Researcher: The target is the YopX protein domain-containing protein from Flavobacterium hercynium: MKKIYFFLDKLLKRVKIRVVSFFEKRIFALKVILKCNNMSLKLDSVKNGKTPDKEVVWIEVTSNTNLKGYALVDKTFDSEEKVSNEFRHVFFFPDVIVEKGDWVAVTTGVGKNKTSSVGGLKFHWIYWQSDKCVWNDAGGDNAWLIKYTIENKIQVPPVINN

The starting nanobody, numbered sequentially, is: QVQLVETGGGLVQAGGSLRLSCAASGNTSSINNVGWYRQAPGKQRELVAAILRGDRTGYADSVQGRFTISRDNAKNAVYLQMNSLTPEDTAVYFCNAGGNVYQIVFGTDAYWGQGTQVTVSS

Co-folded model of the target and the binder:
């Protein structure tokens, strides 16, 4: 009598372990799929030009998100012609809700941010408000779209000039 | 080195239909986006329909529900089916193509066809 219950209890524990392992593997696979599908903004292209108003970075919205929390950066090269640990120019996106299938056009120059439709395609026109080009290096540039959070901030006192 | 040729234009009565074709030749592997523009006399060209990489489509409000853009990659051709035509649709219709969406939207650095006339009589 007790040997049968002990054997059944061991079998139930083995089945429970296999079921838990099965669900853990499915939860892990789902998390991997969700991580791969979490890209909300895709860099499409950079049209450069001689003036800031002719420079545009084109971004496709691949899932619904807010542009706030993203930045567009110009990654520099170090003295060995490698991508350095510095950003030459950084643009922080404003608080704008965007939907899958929308486009974001970041113009370097000055303008008023707006949303419009062209040929039934929805565009978010965003302006860097720079009087200088960003995407104009003779050797080319690296454009990075980054996602960030602000953990903390402090104020830095000004330097006293004599 | 891409050539675009529009065909299918002509004269049609109001309420009728036409199907335009945009055939691409040359090095077509570098083009993924195609737009249809129209230009009425004395007016600027306007984008009326686009088909983007992945076959996502867009339509101007003035043609939504009446025009349908489609693509046949085997023939390197894009079609514009125009239904319920009105005299306001009278224009020269152009296709353009490019590898980037901005080339379609702004028409800069894009390949252009020569155009085909569409005339809608009442």

Modeller: All structures and outcomes here are computed predictions, untested by experiment.

Researcher: What does R56→W do in the binder's CDR2?

Modeller: Computed binding goes down. Arginine forms a salt bridge with target E60 and a hydrogen bond to the backbone of target G101. Tryptophan lacks the charge and finds no stable contact, so the starting design remains the parent sequence.

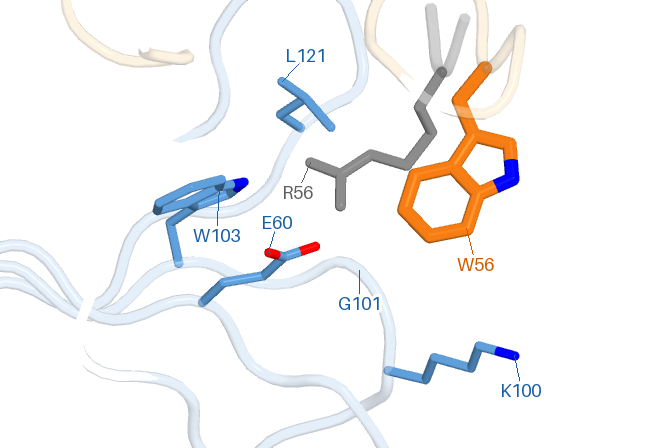
R56→W near target E60, G101 and W103, with the old side chain gray, the new one orange and target residues blue. Only one of the repeated predictions is pictured each time, with dashes for its possible hydrogen bonds; the text goes by what most predictions agree on, which may be fewer bonds.

Researcher: And L52→M in the same loop?

Modeller: That lowers computed binding. Leucine rests against target W103 and L121, while methionine reaches only L121. Binder V101 gains contact with target W58, apparently too little compensation. Leucine stays.

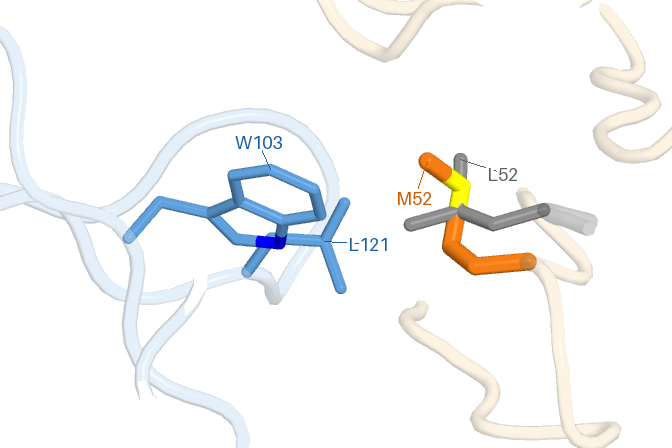
L52→M with target W103 and L121.

Researcher: What about Y102→F in CDR3?

Modeller: Computed binding holds about level. Both rings lie against target K47 and W58, suggesting that the hydroxyl adds little. The parent sequence keeps tyrosine.

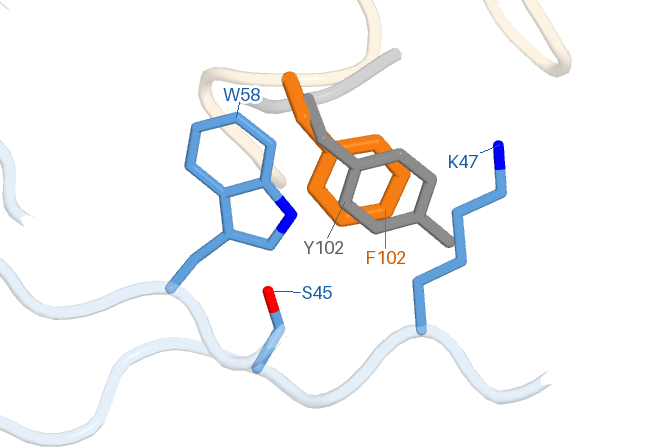
Y102→F with target S45, K47 and W58.

Researcher: Suppose Y102→W comes with T108→E, also in CDR3?

Modeller: Computed binding goes up. Tryptophan keeps the contacts with target K47 and W58 and adds a hydrogen bond to target S45. Glutamate forms a salt bridge with K47, which threonine only grazed. Either could be responsible, and both enter the parent sequence.

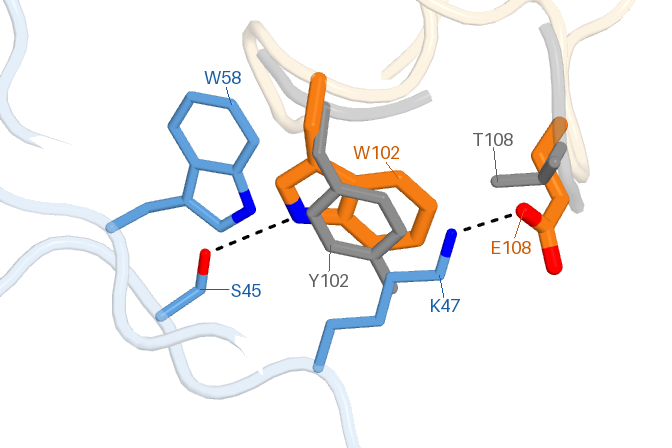
Y102→W and T108→E with target S45, K47 and W58.

Researcher: On that background, how does R56→Y fare?

Modeller: Computed binding goes down sharply. The hydrogen bond and packing with target G101 vanish, and tyrosine merely brushes target K100. Framework residue L47 also loses contact with target G119. Bulky rings seem to fit poorly at 56, so arginine stays.

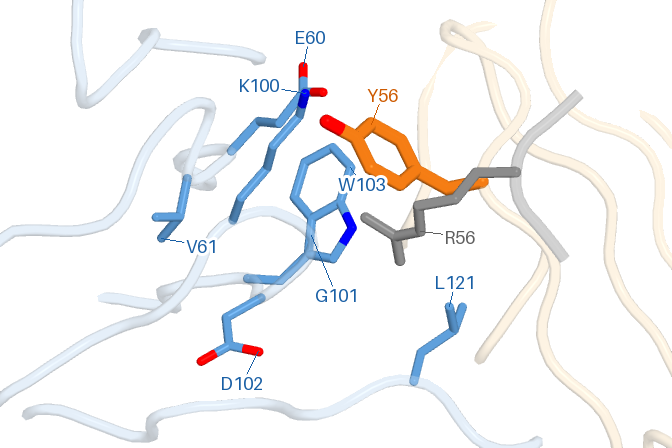
R56→Y with target E60, K100, G101 and W103.

Researcher: What if the acid is shortened, E108→D?

Modeller: There is little change in computed binding. Aspartate still pairs with target K47, so either length appears to serve. Glutamate remains.

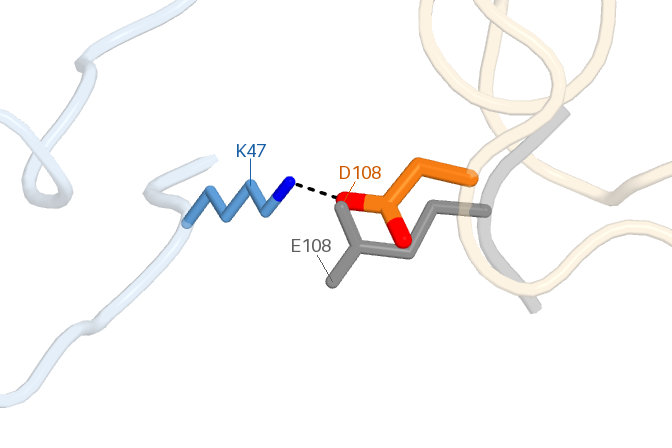
E108→D with target K47.

Researcher: How about R56→M together with W102→Y?

Modeller: Down goes computed binding, and neither is kept. Methionine touches target G101 but cannot hydrogen-bond to its backbone as arginine does. Tyrosine still meets target K47 and W58 but lacks the bond to S45. This round cannot separate the two losses.

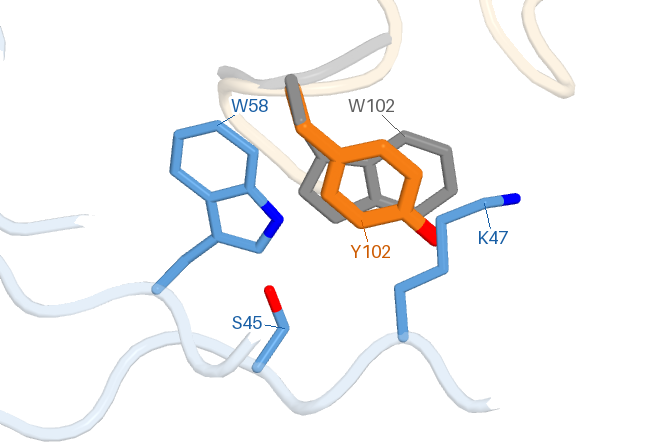
W102→Y with target S45, K47 and W58.

Researcher: And W102→V alone?

Modeller: It brings a large drop in computed binding. Valine retains target W58 but loses both S45 and K47. A broad ring is probably needed to span these strand residues, and tryptophan stays.

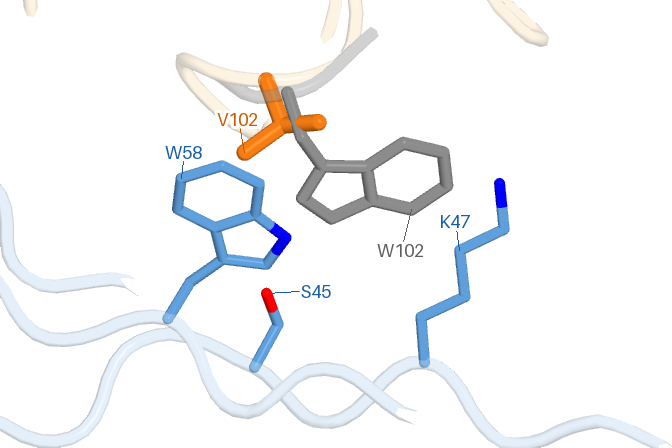
W102→V with target S45, K47 and W58.

Researcher: Back in CDR2, what does G58→E do?

Modeller: Computed binding is about the same. Glycine hardly touches target G119, G120 and L121, whereas glutamate leans on the last two, without a salt bridge. Binder F106 gains target F123, but binder L52 loses L121. These shifts may cancel, and glycine remains.

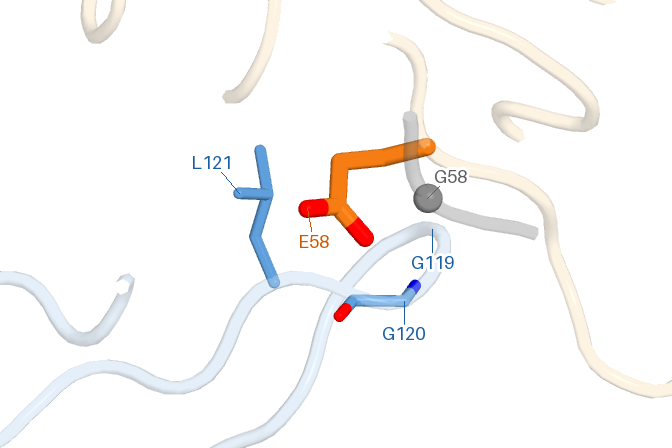
G58→E with target G119, G120 and L121.

Researcher: What happens with R53→T in CDR2 plus V101→N in CDR3?

Modeller: Computed binding falls steeply, and the pair is dropped. In the parent sequence, R53 forms a salt bridge with target D44, though close to the like-charged K42, and binder V101 sits against target W103. The variant cannot be placed reliably, so its contacts are unknown. Losing the charge pair or putting an amide on a hydrophobic surface could each hurt.

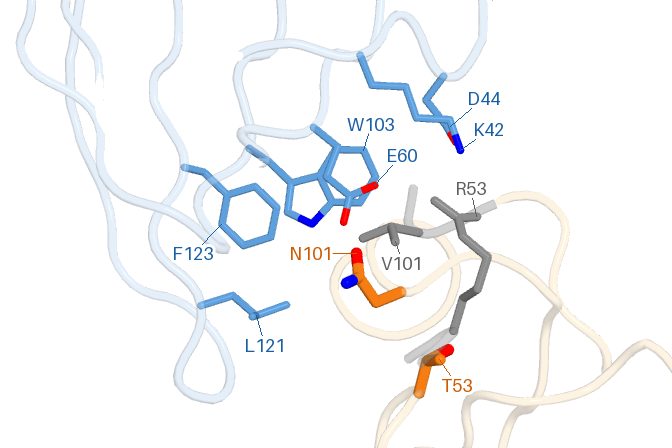
V101→N and R53→T with target K42, D44, W103 and F123.

Researcher: What about reversing a charge, R56→D?

Modeller: Computed binding goes down. Aspartate gives up the contacts with target G101 and sits near target E60, where like charges presumably repel. Arginine is retained.

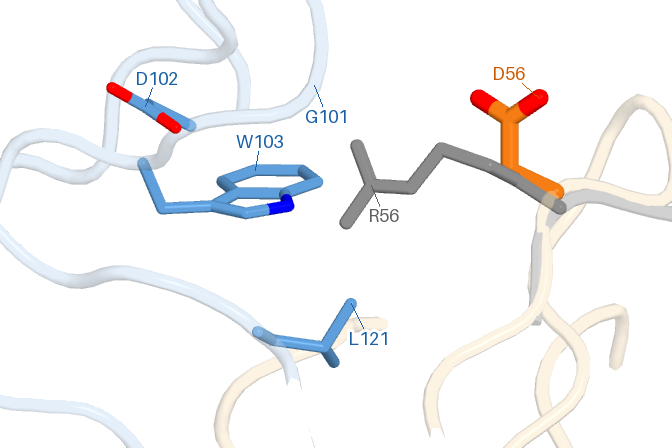
R56→D with target G101, D102, W103 and L121.

Researcher: And R56→V with F106→T in CDR3?

Modeller: Computed binding barely moves. Valine makes no lasting contact in place of arginine's bond to target G101, and threonine keeps target W58 but loses W125. Binder D109 gains a salt bridge with target K47, which may compensate, though the contacts don't fully explain the result. The parent sequence is unchanged.

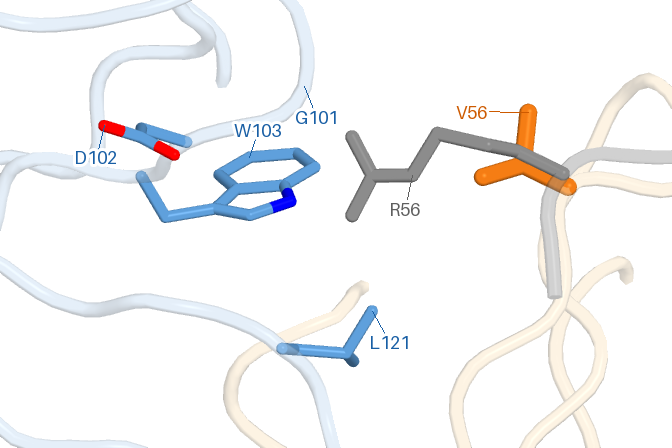
R56→V with target G101, D102, W103 and L121.

Researcher: What comes of W102→T with F106→H?

Modeller: Computed binding goes far down, and neither carries forward. Between them, the original rings cover target S45, K47, W58 and W125, while the variant has no trustworthy placement. The result echoes valine at 102, but histidine may share the blame.

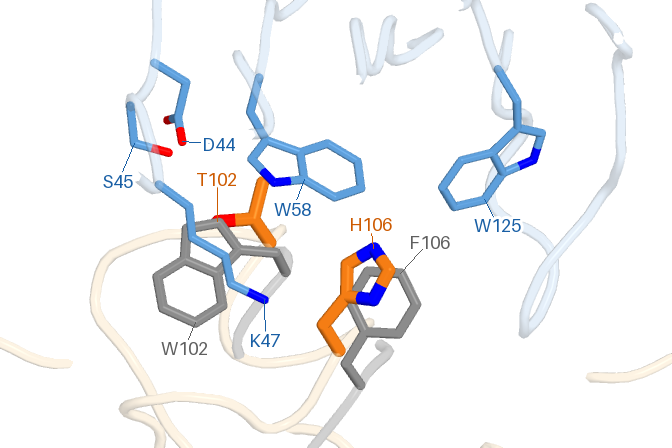
W102→T and F106→H with target S45, K47, W58 and W125.

Researcher: How does Y59→Q in CDR2 compare?

Modeller: It leaves computed binding roughly where it was. Both residues hydrogen-bond backbone to backbone with target loop residues G119 and G120, which likely makes the side chain secondary. Binder W102 loses its bond to target S45, so that bond may not be essential. Tyrosine stays.

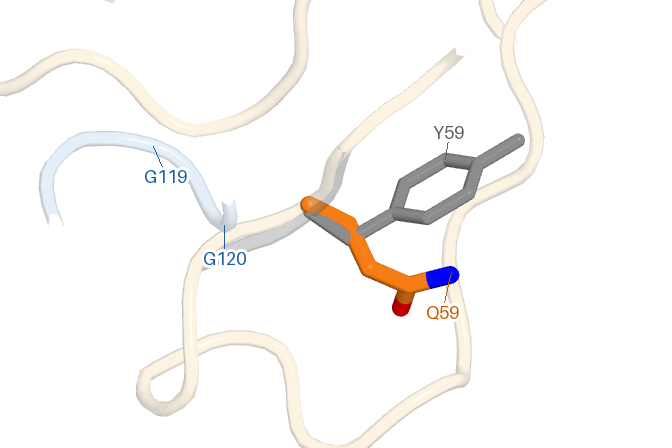
Y59→Q with target G119 and G120.

Researcher: And G58→D?

Modeller: Computed binding shows no real shift. Aspartate contacts target L121, which glycine only skims, and binder F106 gains target F123. However, binder L52 loses L121 and binder Y59 loses its bond to target G120. The trade looks even, and glycine is kept.

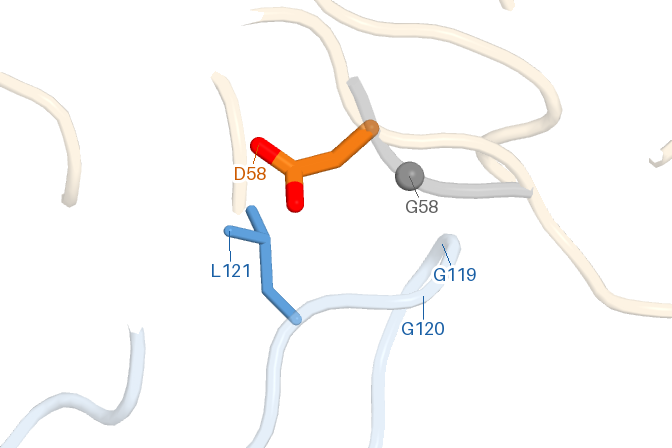
G58→D with target G119, G120 and L121.

Researcher: What about G58→V?

Modeller: Computed binding goes up, and valine joins the parent sequence. It nestles against target G119 and L121. Binder R56 now reaches L121 and binder F106 reaches target F123, although binder L52 loses L121 and binder L47 loses target V118 and G119. Both acids also reached L121, so the advantage may lie in covering it with a nonpolar side chain.

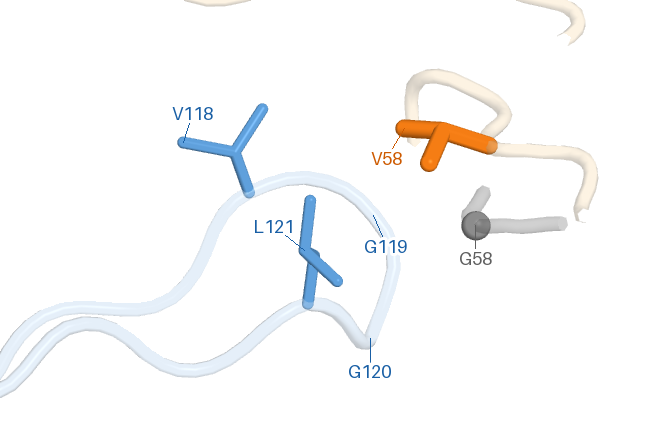
G58→V with target V118, G119, G120 and L121.

Researcher: And the CDR3 substitution V101→M?

Modeller: Computed binding rises. In the parent sequence, valine touches only target W103, whereas methionine contacts target W58, W103 and F123. Its longer, flexible, nonpolar chain probably fills the space among these rings better. It is kept.

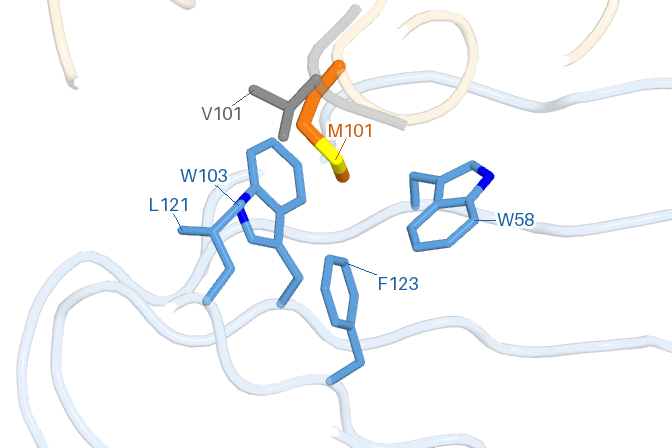
V101→M with target W58, W103, L121 and F123.

Researcher: Which design is best overall?

Modeller: The one carrying G58→V, V101→M, Y102→W and T108→E. Its computed binding is far above the starting design's, and its interface is predicted with confidence: QVQLVETGGGLVQAGGSLRLSCAASGNTSSINNVGWYRQAPGKQRELVAAILRGDRTVYADSVQGRFTISRDNAKNAVYLQMNSLTPEDTAVYFCNAGGNMWQIVFGEDAYWGQGTQVTVSS

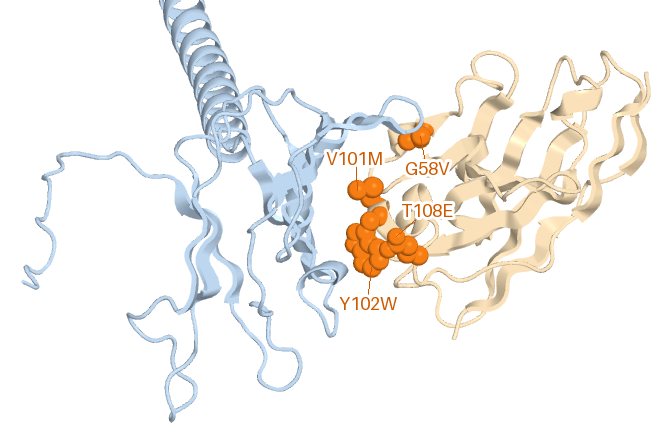
The final complex, with the target pale blue, the binder pale orange and side chains that differ from the start as orange spheres.

Researcher: So what does this target want from a binder?

Modeller: The predictions favor hydrophobic cover for its strands, edged with polar contacts. In CDR3, that means a long nonpolar side chain at 101 against target W58, W103 and F123, and an aromatic ring at 102 across target K47 and W58. Binder V105 covers target V118 and F123, and binder F106 covers target W58, F123 and W125, though threonine at 106 is tolerated alongside R56→V. Either acid at 108 can pair with target K47.

In CDR2, they favor valine at 58 against target G119 and L121, leucine over methionine at 52, and arginine at 56 bonding to the backbone of target G101. They argue against aromatic rings or aspartate at 56, small side chains at 102, and the combination of R53→T with V101→N.